The target was a transposase from Hyphomicrobiales, or possibly one domain of it. Its binding site was made mostly of loops, with a small hydrophobic patch among polar and charged side chains.

Here was the target sequence: MSVDAGPRTVGAEYAIEYLQEHPEAGLCCEDRRCWITPNANETDRQALLLEAIEAERLKDDPRLRLVSGIAHAGRSLWVVRRMT

And here was the starting minibinder, 64 residues long: LSLMEMRRIVRRAVREAGEEYGAKEMSNAQVLLTLHENGYDFDVDDPDFKAALKSAMDAYKAAN

Predicted complex (target, then binder):
């Protein structure tokens, strides 16, 4: 199996579509870095990366919800809200 | 909160999420959302929390 080349950097539109297609995933932000985790509680796994400006767009998106308040430690975790 | 209290809160949130979304469809993200809605924002990087969540999820899915 080939060694991966590292995670891709994607835009906000791709990221929200990814999160909607993978509801188990999350958006983790620390300092000025943001990444998508393949499973929300696996915050150290970086499936996709986002540039800071794109991550700011996602933080304002009403489809996401902050679910871990580690703000004083500089890390946040966001998941897609699910409609019933 | 003590470890025992956290385990109980997580188990309750797993049951609530499982009843809302179904055991097969329920994910950790939905349980985290349920915990947040119940007023709890546990540190997801805390190994005790990770263990509590995994244990509660495995038990719920095995029973349902």
């Amino acid at each position: 199996m080939s060694v991966d080349a590292g995670p891709r950097t994607v835009g906000a539109e791709y990221a929200i579509e990814y999160l909607q297609e993978h509801p188990e995933a999350g958006l983790c932000c620390e300092d000025r870095r943001c990444w998508i985790t393949p499973n929300a509680n696996e915050t150290d796994r970086q499936a996709l990366l986002l540039e800071a400006i794109e991550a700011e767009r996602l933080k304002d998106d009403p489809r996401l919800r902050l679910v871990s308040g580690i703000a004083h430690a500089g890390r946040s975790l966001w998941v897609v809200r699910r409609m019933t | 909160l003590s470890l025992m209290e956290m385990r109980r809160i997580v188990r309750r949130a797993v049951r609530e999420a499982g009843e809302e979304y179904g055991a097969k469809e329920m994910s950790n993200a939905q349980v985290l959302l349920t915990l947040h809605e119940n007023g709890y924002d546990f540190d997801v990087d805390d190994p005790d929390f990770k263990a509590a969540l995994k244990s509660a999820m495995d038990a719920y899915k095995a029973a349902n």

At the start, the binder's second helix laid Ala29, Leu32, Leu33 and His36 across the region around target Val67 and Val79. In the following loop, Val44 touched target Leu77, and Asp45 paired with target Arg75. All structures and outcomes were computed, and none was confirmed by experiment. Each step began from the best design so far, and its substitutions were carried forward only if the prediction improved.

The first step was L33E with H36F, for which predicted binding was far lower. Binder Leu33 had rested against target Arg65, Val67 and Arg81, while His36 had hydrogen-bonded to the backbone of target Leu66. The variant had no reliable pose, perhaps because glutamate brought charge beside a valine and phenylalanine could not supply that bond.

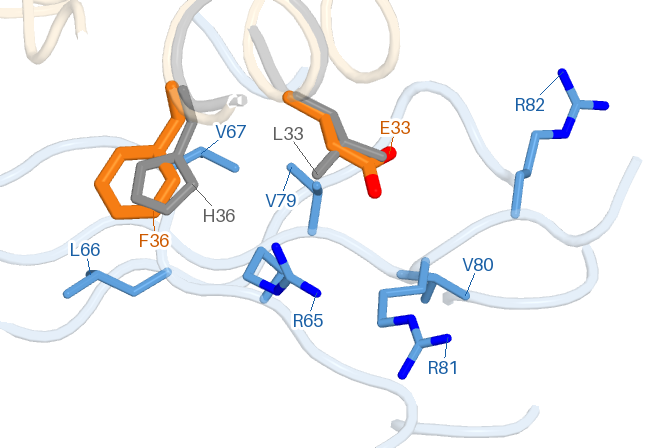
L33E and H36F are overlaid on the earlier pose near target Arg65, Leu66 and Val67, with old side chains gray, new ones orange and target residues blue. Each close-up shows one of several predicted models, with close polar atoms joined by dashes; some don't hold up in repeat predictions, and the text doesn't count them.

E20I, S27R and D45Y, applied together, yielded a much looser predicted binder. Binder Glu20 had made no steady contact, but Ser27 had touched target Glu24, and Asp45 had bonded to target Thr43 and Arg75. The new placement was uncertain, and losing the charge that complemented Arg75 was one plausible cause.

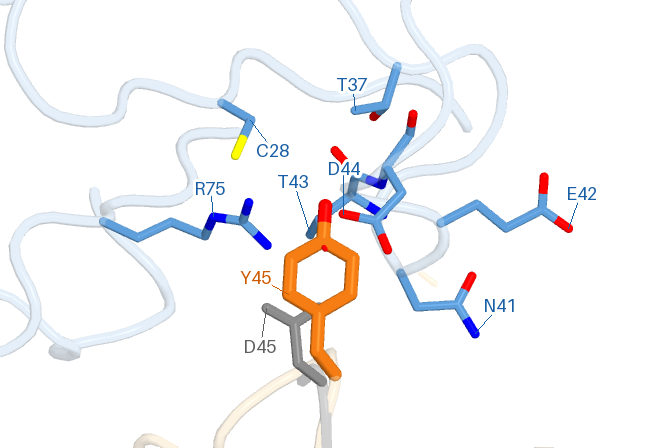
D45Y is overlaid on the earlier pose near target Thr43, Asp44 and Arg75.

With E20D, L32F and L33V, the binder was expected to bind much less tightly. Both leucines had packed against target Val67, and no dependable pose emerged without them. Enlarging one while shortening its neighbor may have spoiled the fit, even though both stayed hydrophobic.

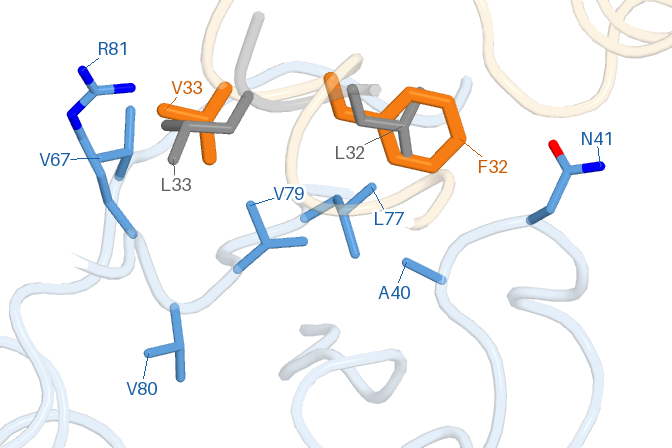
L32F and L33V appear with target Val67, Leu77 and Val79.

The N28H and D43F variant lost predicted affinity. Asn28, on the binder's second helix, had hydrogen-bonded to target Asn41, while loop residue Asp43 had grazed target Ser68. The two rings may have been awkward to accommodate, but the complex was too uncertain to tell.

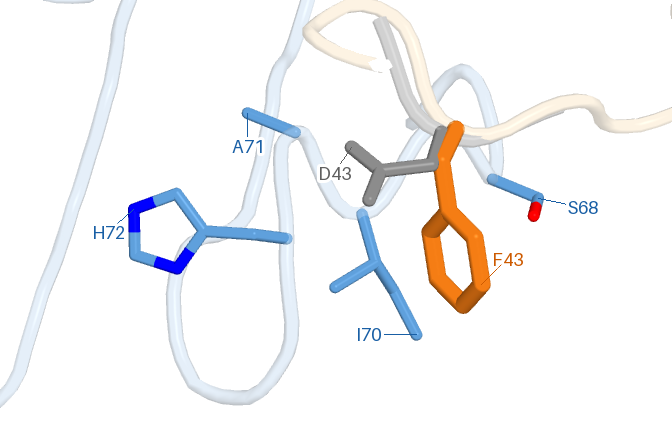
D43F is shown beside target Ser68, Ile70 and His72.

For E25S with Q30D, predicted binding was higher, and this became the best design so far. Both original residues had only brushed target Arg82. Now the backbone of binder Ser25 hydrogen-bonded to it, and Asp30 formed a salt bridge with it. Engaging that arginine from both loop and helix probably outweighed a lost contact between binder His36 and target Arg65.

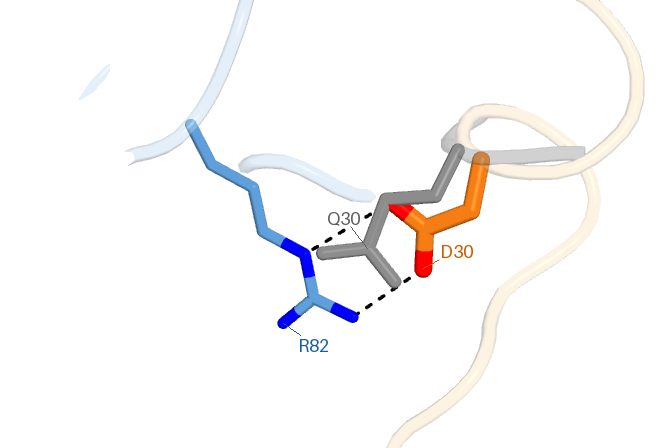
Q30D is shown with target Arg82.

Y21F, N28M and V44S, applied to that new design, yielded a far looser binder in the prediction. Binder Tyr21 had lain against target Arg82 and Thr84, Asn28 had bonded to target Asn41, and Val44 had touched target Leu77. No clear pose remained. Removing a polar partner from the asparagine and a nonpolar one from the leucine could each have hurt.

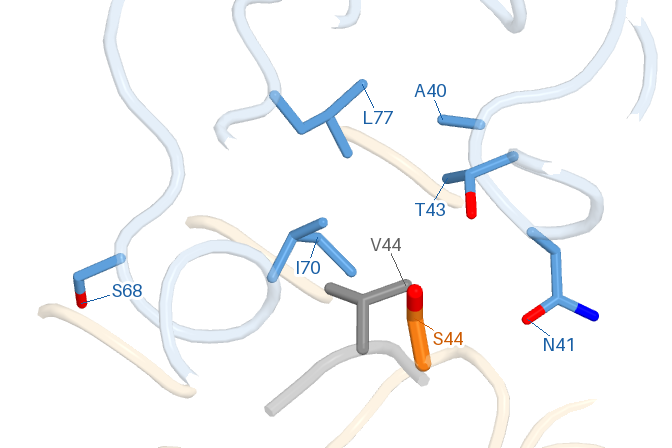
V44S appears among target Asn41, Thr43 and Leu77.

With E20M, N28S and D43N, the binder was expected to bind more tightly, and all three were kept. Met20, on the first helix, packed against target Thr84, which glutamate had scarcely reached. Ser28 preserved the hydrogen bond to target Asn41 and added bonds to the backbone of Ala40 and Asn41, suggesting that a shorter polar group fitted that loop better. Binder position 43 moved its contact from target Ile70 to His72. Elsewhere, binder Ser25 and Lys50 gained hydrogen bonds to target Arg82 and the Asn41 backbone, respectively.

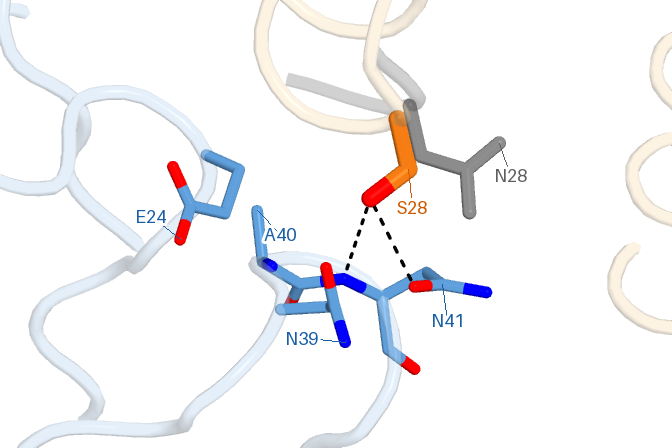
N28S is shown with target Asn39, Ala40 and Asn41.

The L32Y, H36T and F42T variant lost a great deal of modelled affinity. Binder Tyr32 kept leucine's contacts and reached target Leu77 and Asn41, while Thr42 added hydrogen bonds to target Val67 and Ser68. However, Thr36 only skimmed target Val67, where histidine had packed, and binder Ser25 and Ser28 lost bonds they had held. The new contacts apparently did not repay that disturbance.

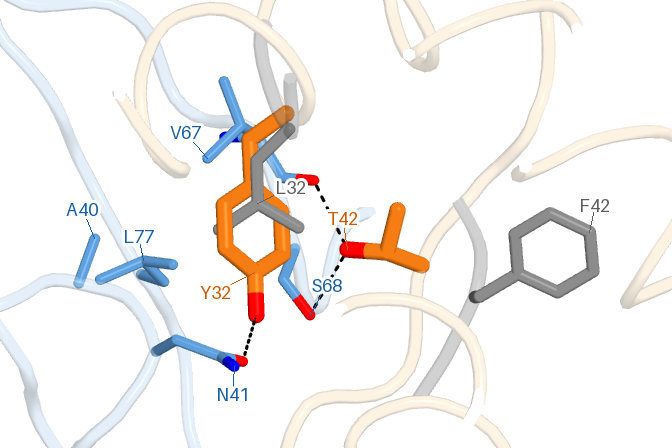
L32Y and F42T appear with target Asn41, Val67, Ser68 and Leu77.

For L32T, H36Y and D45T, computed binding was much lower. Binder Leu32 and His36 had covered target Val67, and Asp45 had paired with target Arg75. The variant could not be placed reliably, possibly because threonine offered less nonpolar surface at one position and no charge at the other.

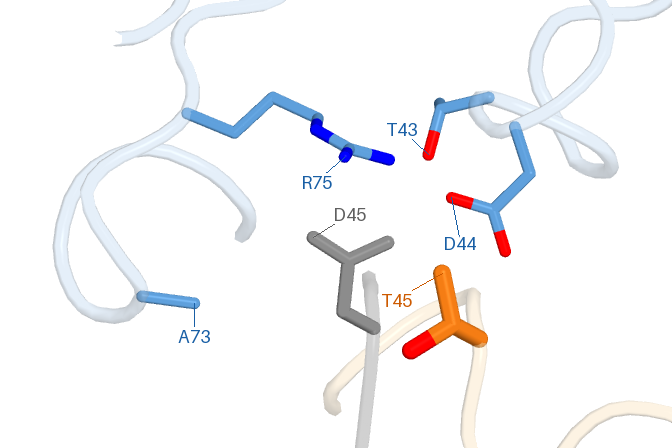
D45T is shown near target Thr43, Asp44 and Arg75.

The next step, L33V with N43D, yielded a far looser predicted binder. Val33 still touched target Arg65 and Val67 but no longer reached Arg81, and Asp43 gave up the contact with target His72. Binder Met20, Ser25 and Ser28 also lost contacts, although Glu37 gained a salt bridge to target Arg65. The effects thus seemed to spread across the interface.

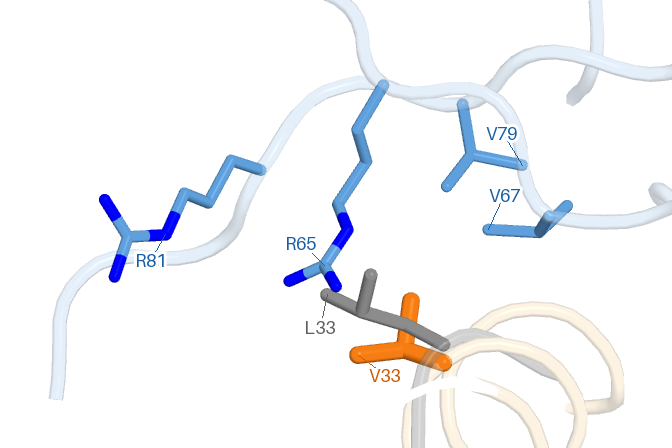
L33V appears with target Arg65, Val67, Val79 and Arg81.

With L33E and A59R, the binder was expected to bind far less tightly. Position 59, on the third helix, made no steady contact before or after. Glu33 formed a salt bridge to target Arg65 and bonded to the backbone of Arg82 and Met83, but gave up leucine's packing against Val67 and Arg81. Polar bonds seemed a poor exchange for that hydrophobic fit.

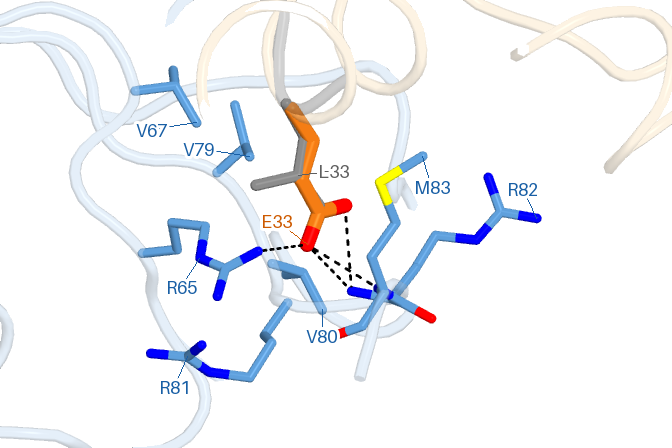
L33E is shown among target Arg65, Val67, Arg81, Arg82 and Met83.

The M20A and S27M variant suffered a large loss of predicted affinity. Ala20 hardly reached target Thr84, while Met27 extended serine's contact with target Glu24 to Pro23 and Arg82. Next door, binder Ser28 lost its bonds to the target backbone, so the added bulk may have displaced the start of the helix.

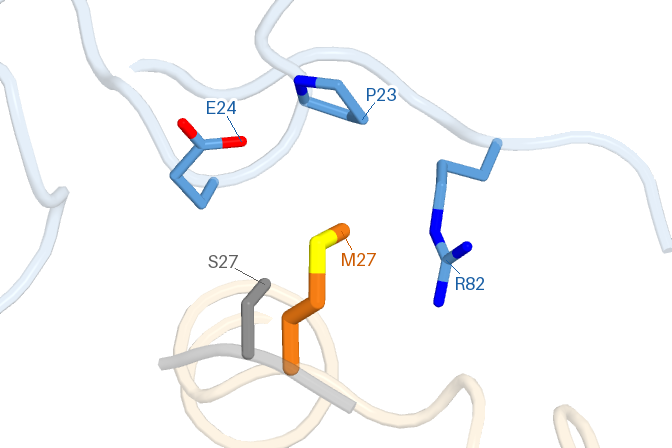
S27M appears beside target Pro23, Glu24 and Arg82.

For A29Q, L33K and E37R, modelled binding was far lower. Binder Ala29 had sat against target Glu24 and Val79, Leu33 against target Val67 and two arginines, and Glu37 had paired with target Arg81. No trustworthy pose was found. Two new positive charges facing arginines probably caused repulsion, and glutamine may have added crowding.

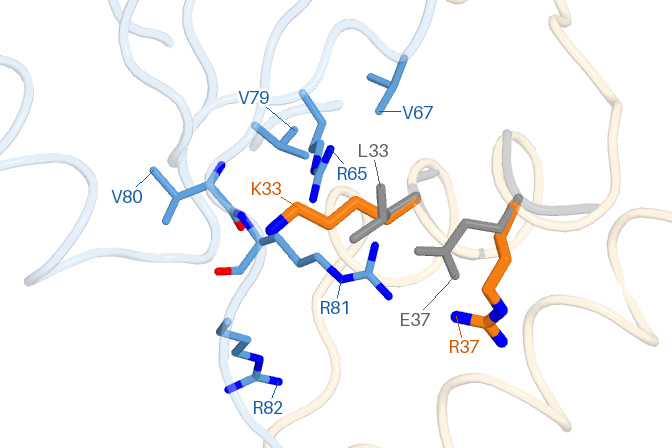
E37R and L33K are overlaid on the earlier pose near target Arg65, Val67 and Arg81.

T34A and E37D, both on the second helix, yielded a tighter predicted binder and were carried forward. Position 34 had no steady target contact in either form, and Asp37 kept glutamate's salt bridge to target Arg81. The contacts did not explain the gain.

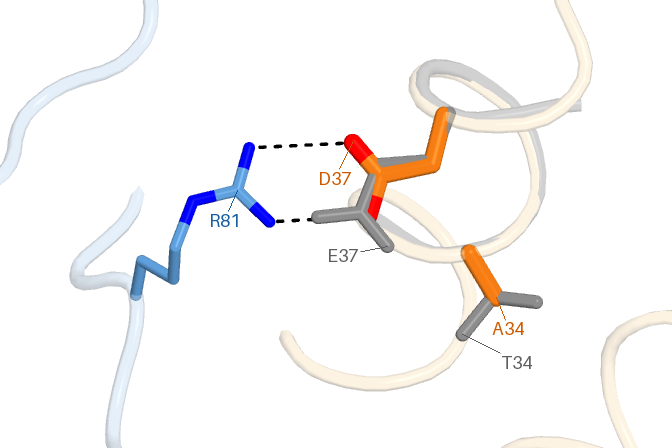
E37D and T34A are shown with target Arg81.

With A29G, D37S and F42H, much weaker binding was expected. Gly29 barely met target Glu24 and Val79, where alanine had packed, and Ser37 lost the salt bridge to target Arg81. His42 contacted target Ser68 and His72, whereas phenylalanine by then had no steady partner, but binder Ser28 let go of target Asn41. Glycine may also have made the helix less stable.

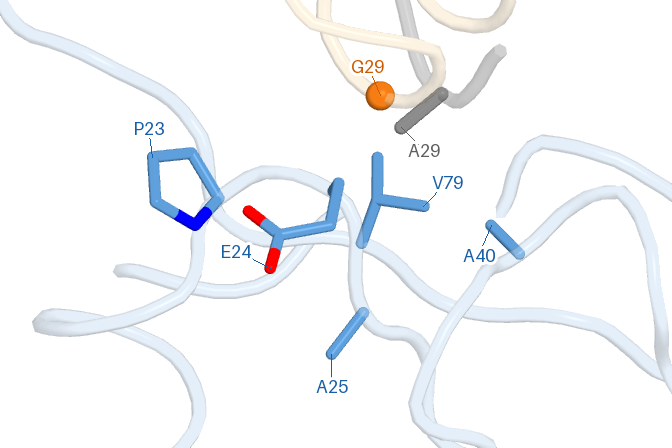
A29G appears near target Pro23, Glu24 and Val79.

The D30E and L32E variant lost much of its computed affinity. Binder Asp30 had paired with target Arg82, and Leu32 had rested on target Ala40. The new pose was uncertain. Putting charge at a nonpolar contact was a likely cost, though the longer acid at position 30 could also have fitted poorly.

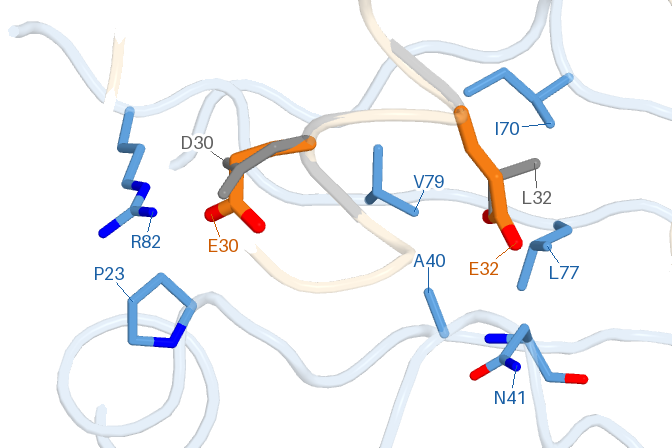
L32E and D30E are overlaid on the earlier pose near target Ala40, Leu77 and Arg82.

For D30A with L33F, predicted binding was much lower. Alanine removed the charge that had paired with target Arg82, and phenylalanine put a rigid ring where leucine had fitted against target Val67, Val79 and Arg81. Either could have mattered, and there was no reliable pose to inspect.

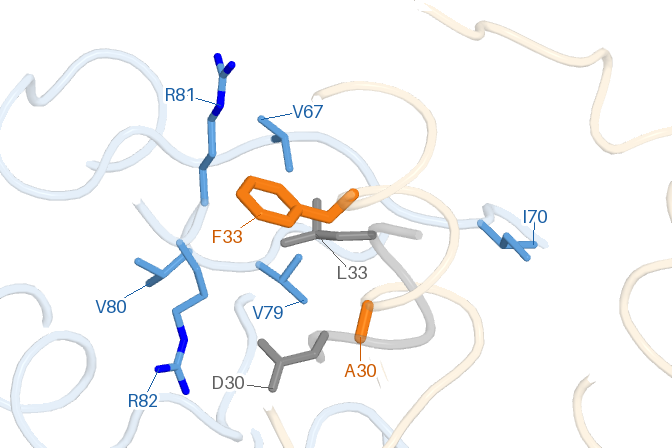
L33F and D30A appear with target Val67, Val79, Arg81 and Arg82.

The best design overall carried E20M, E25S, N28S, Q30D, T34A, E37D and D43N. It was predicted to bind far better than the start, with a confidently modelled interface.

Its sequence was: LSLMEMRRIVRRAVREAGEMYGAKSMSSADVLLALHDNGYDFNVDDPDFKAALKSAMDAYKAAN

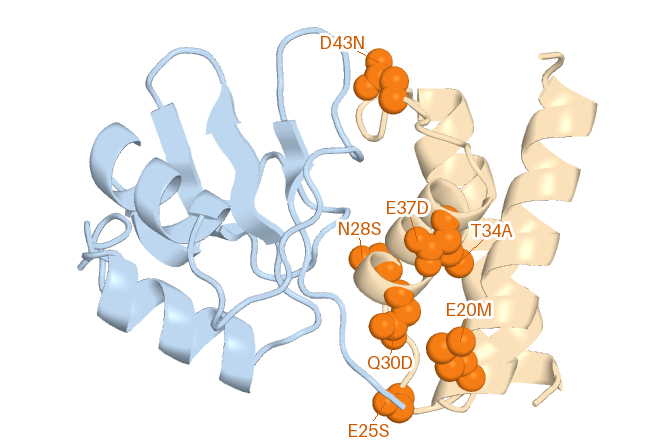
The whole final complex is shown with the target pale blue, the binder pale orange and side chains that differ from the start as orange spheres.

So what did this target want? Substitutions always came in groups, so each position's preference remained an inference. The predictions favored a closely fitted center on the binder, with Ala29 against target Val79, Leu32 against target Ala40, and Leu33 and His36 against target Val67. Around it, they favored aspartates at binder positions 30, 37 and 45, facing target Arg82, Arg81 and Arg75, respectively. Small serines suited binder positions 25, 27 and 28, beside target Arg82, Glu24 and Asn41. At the edges, binder Met20 and Tyr21 covered target Thr84, neutral Asn43 met target His72, and hydrophobic Val44 met target Leu77.

The predictions went against designs that resized or charged the central leucines, replaced binder Ala29 or His36, added bulk at positions 27 and 28, or removed the acids facing the arginines. They favored preserving that fit over adding contacts at its expense.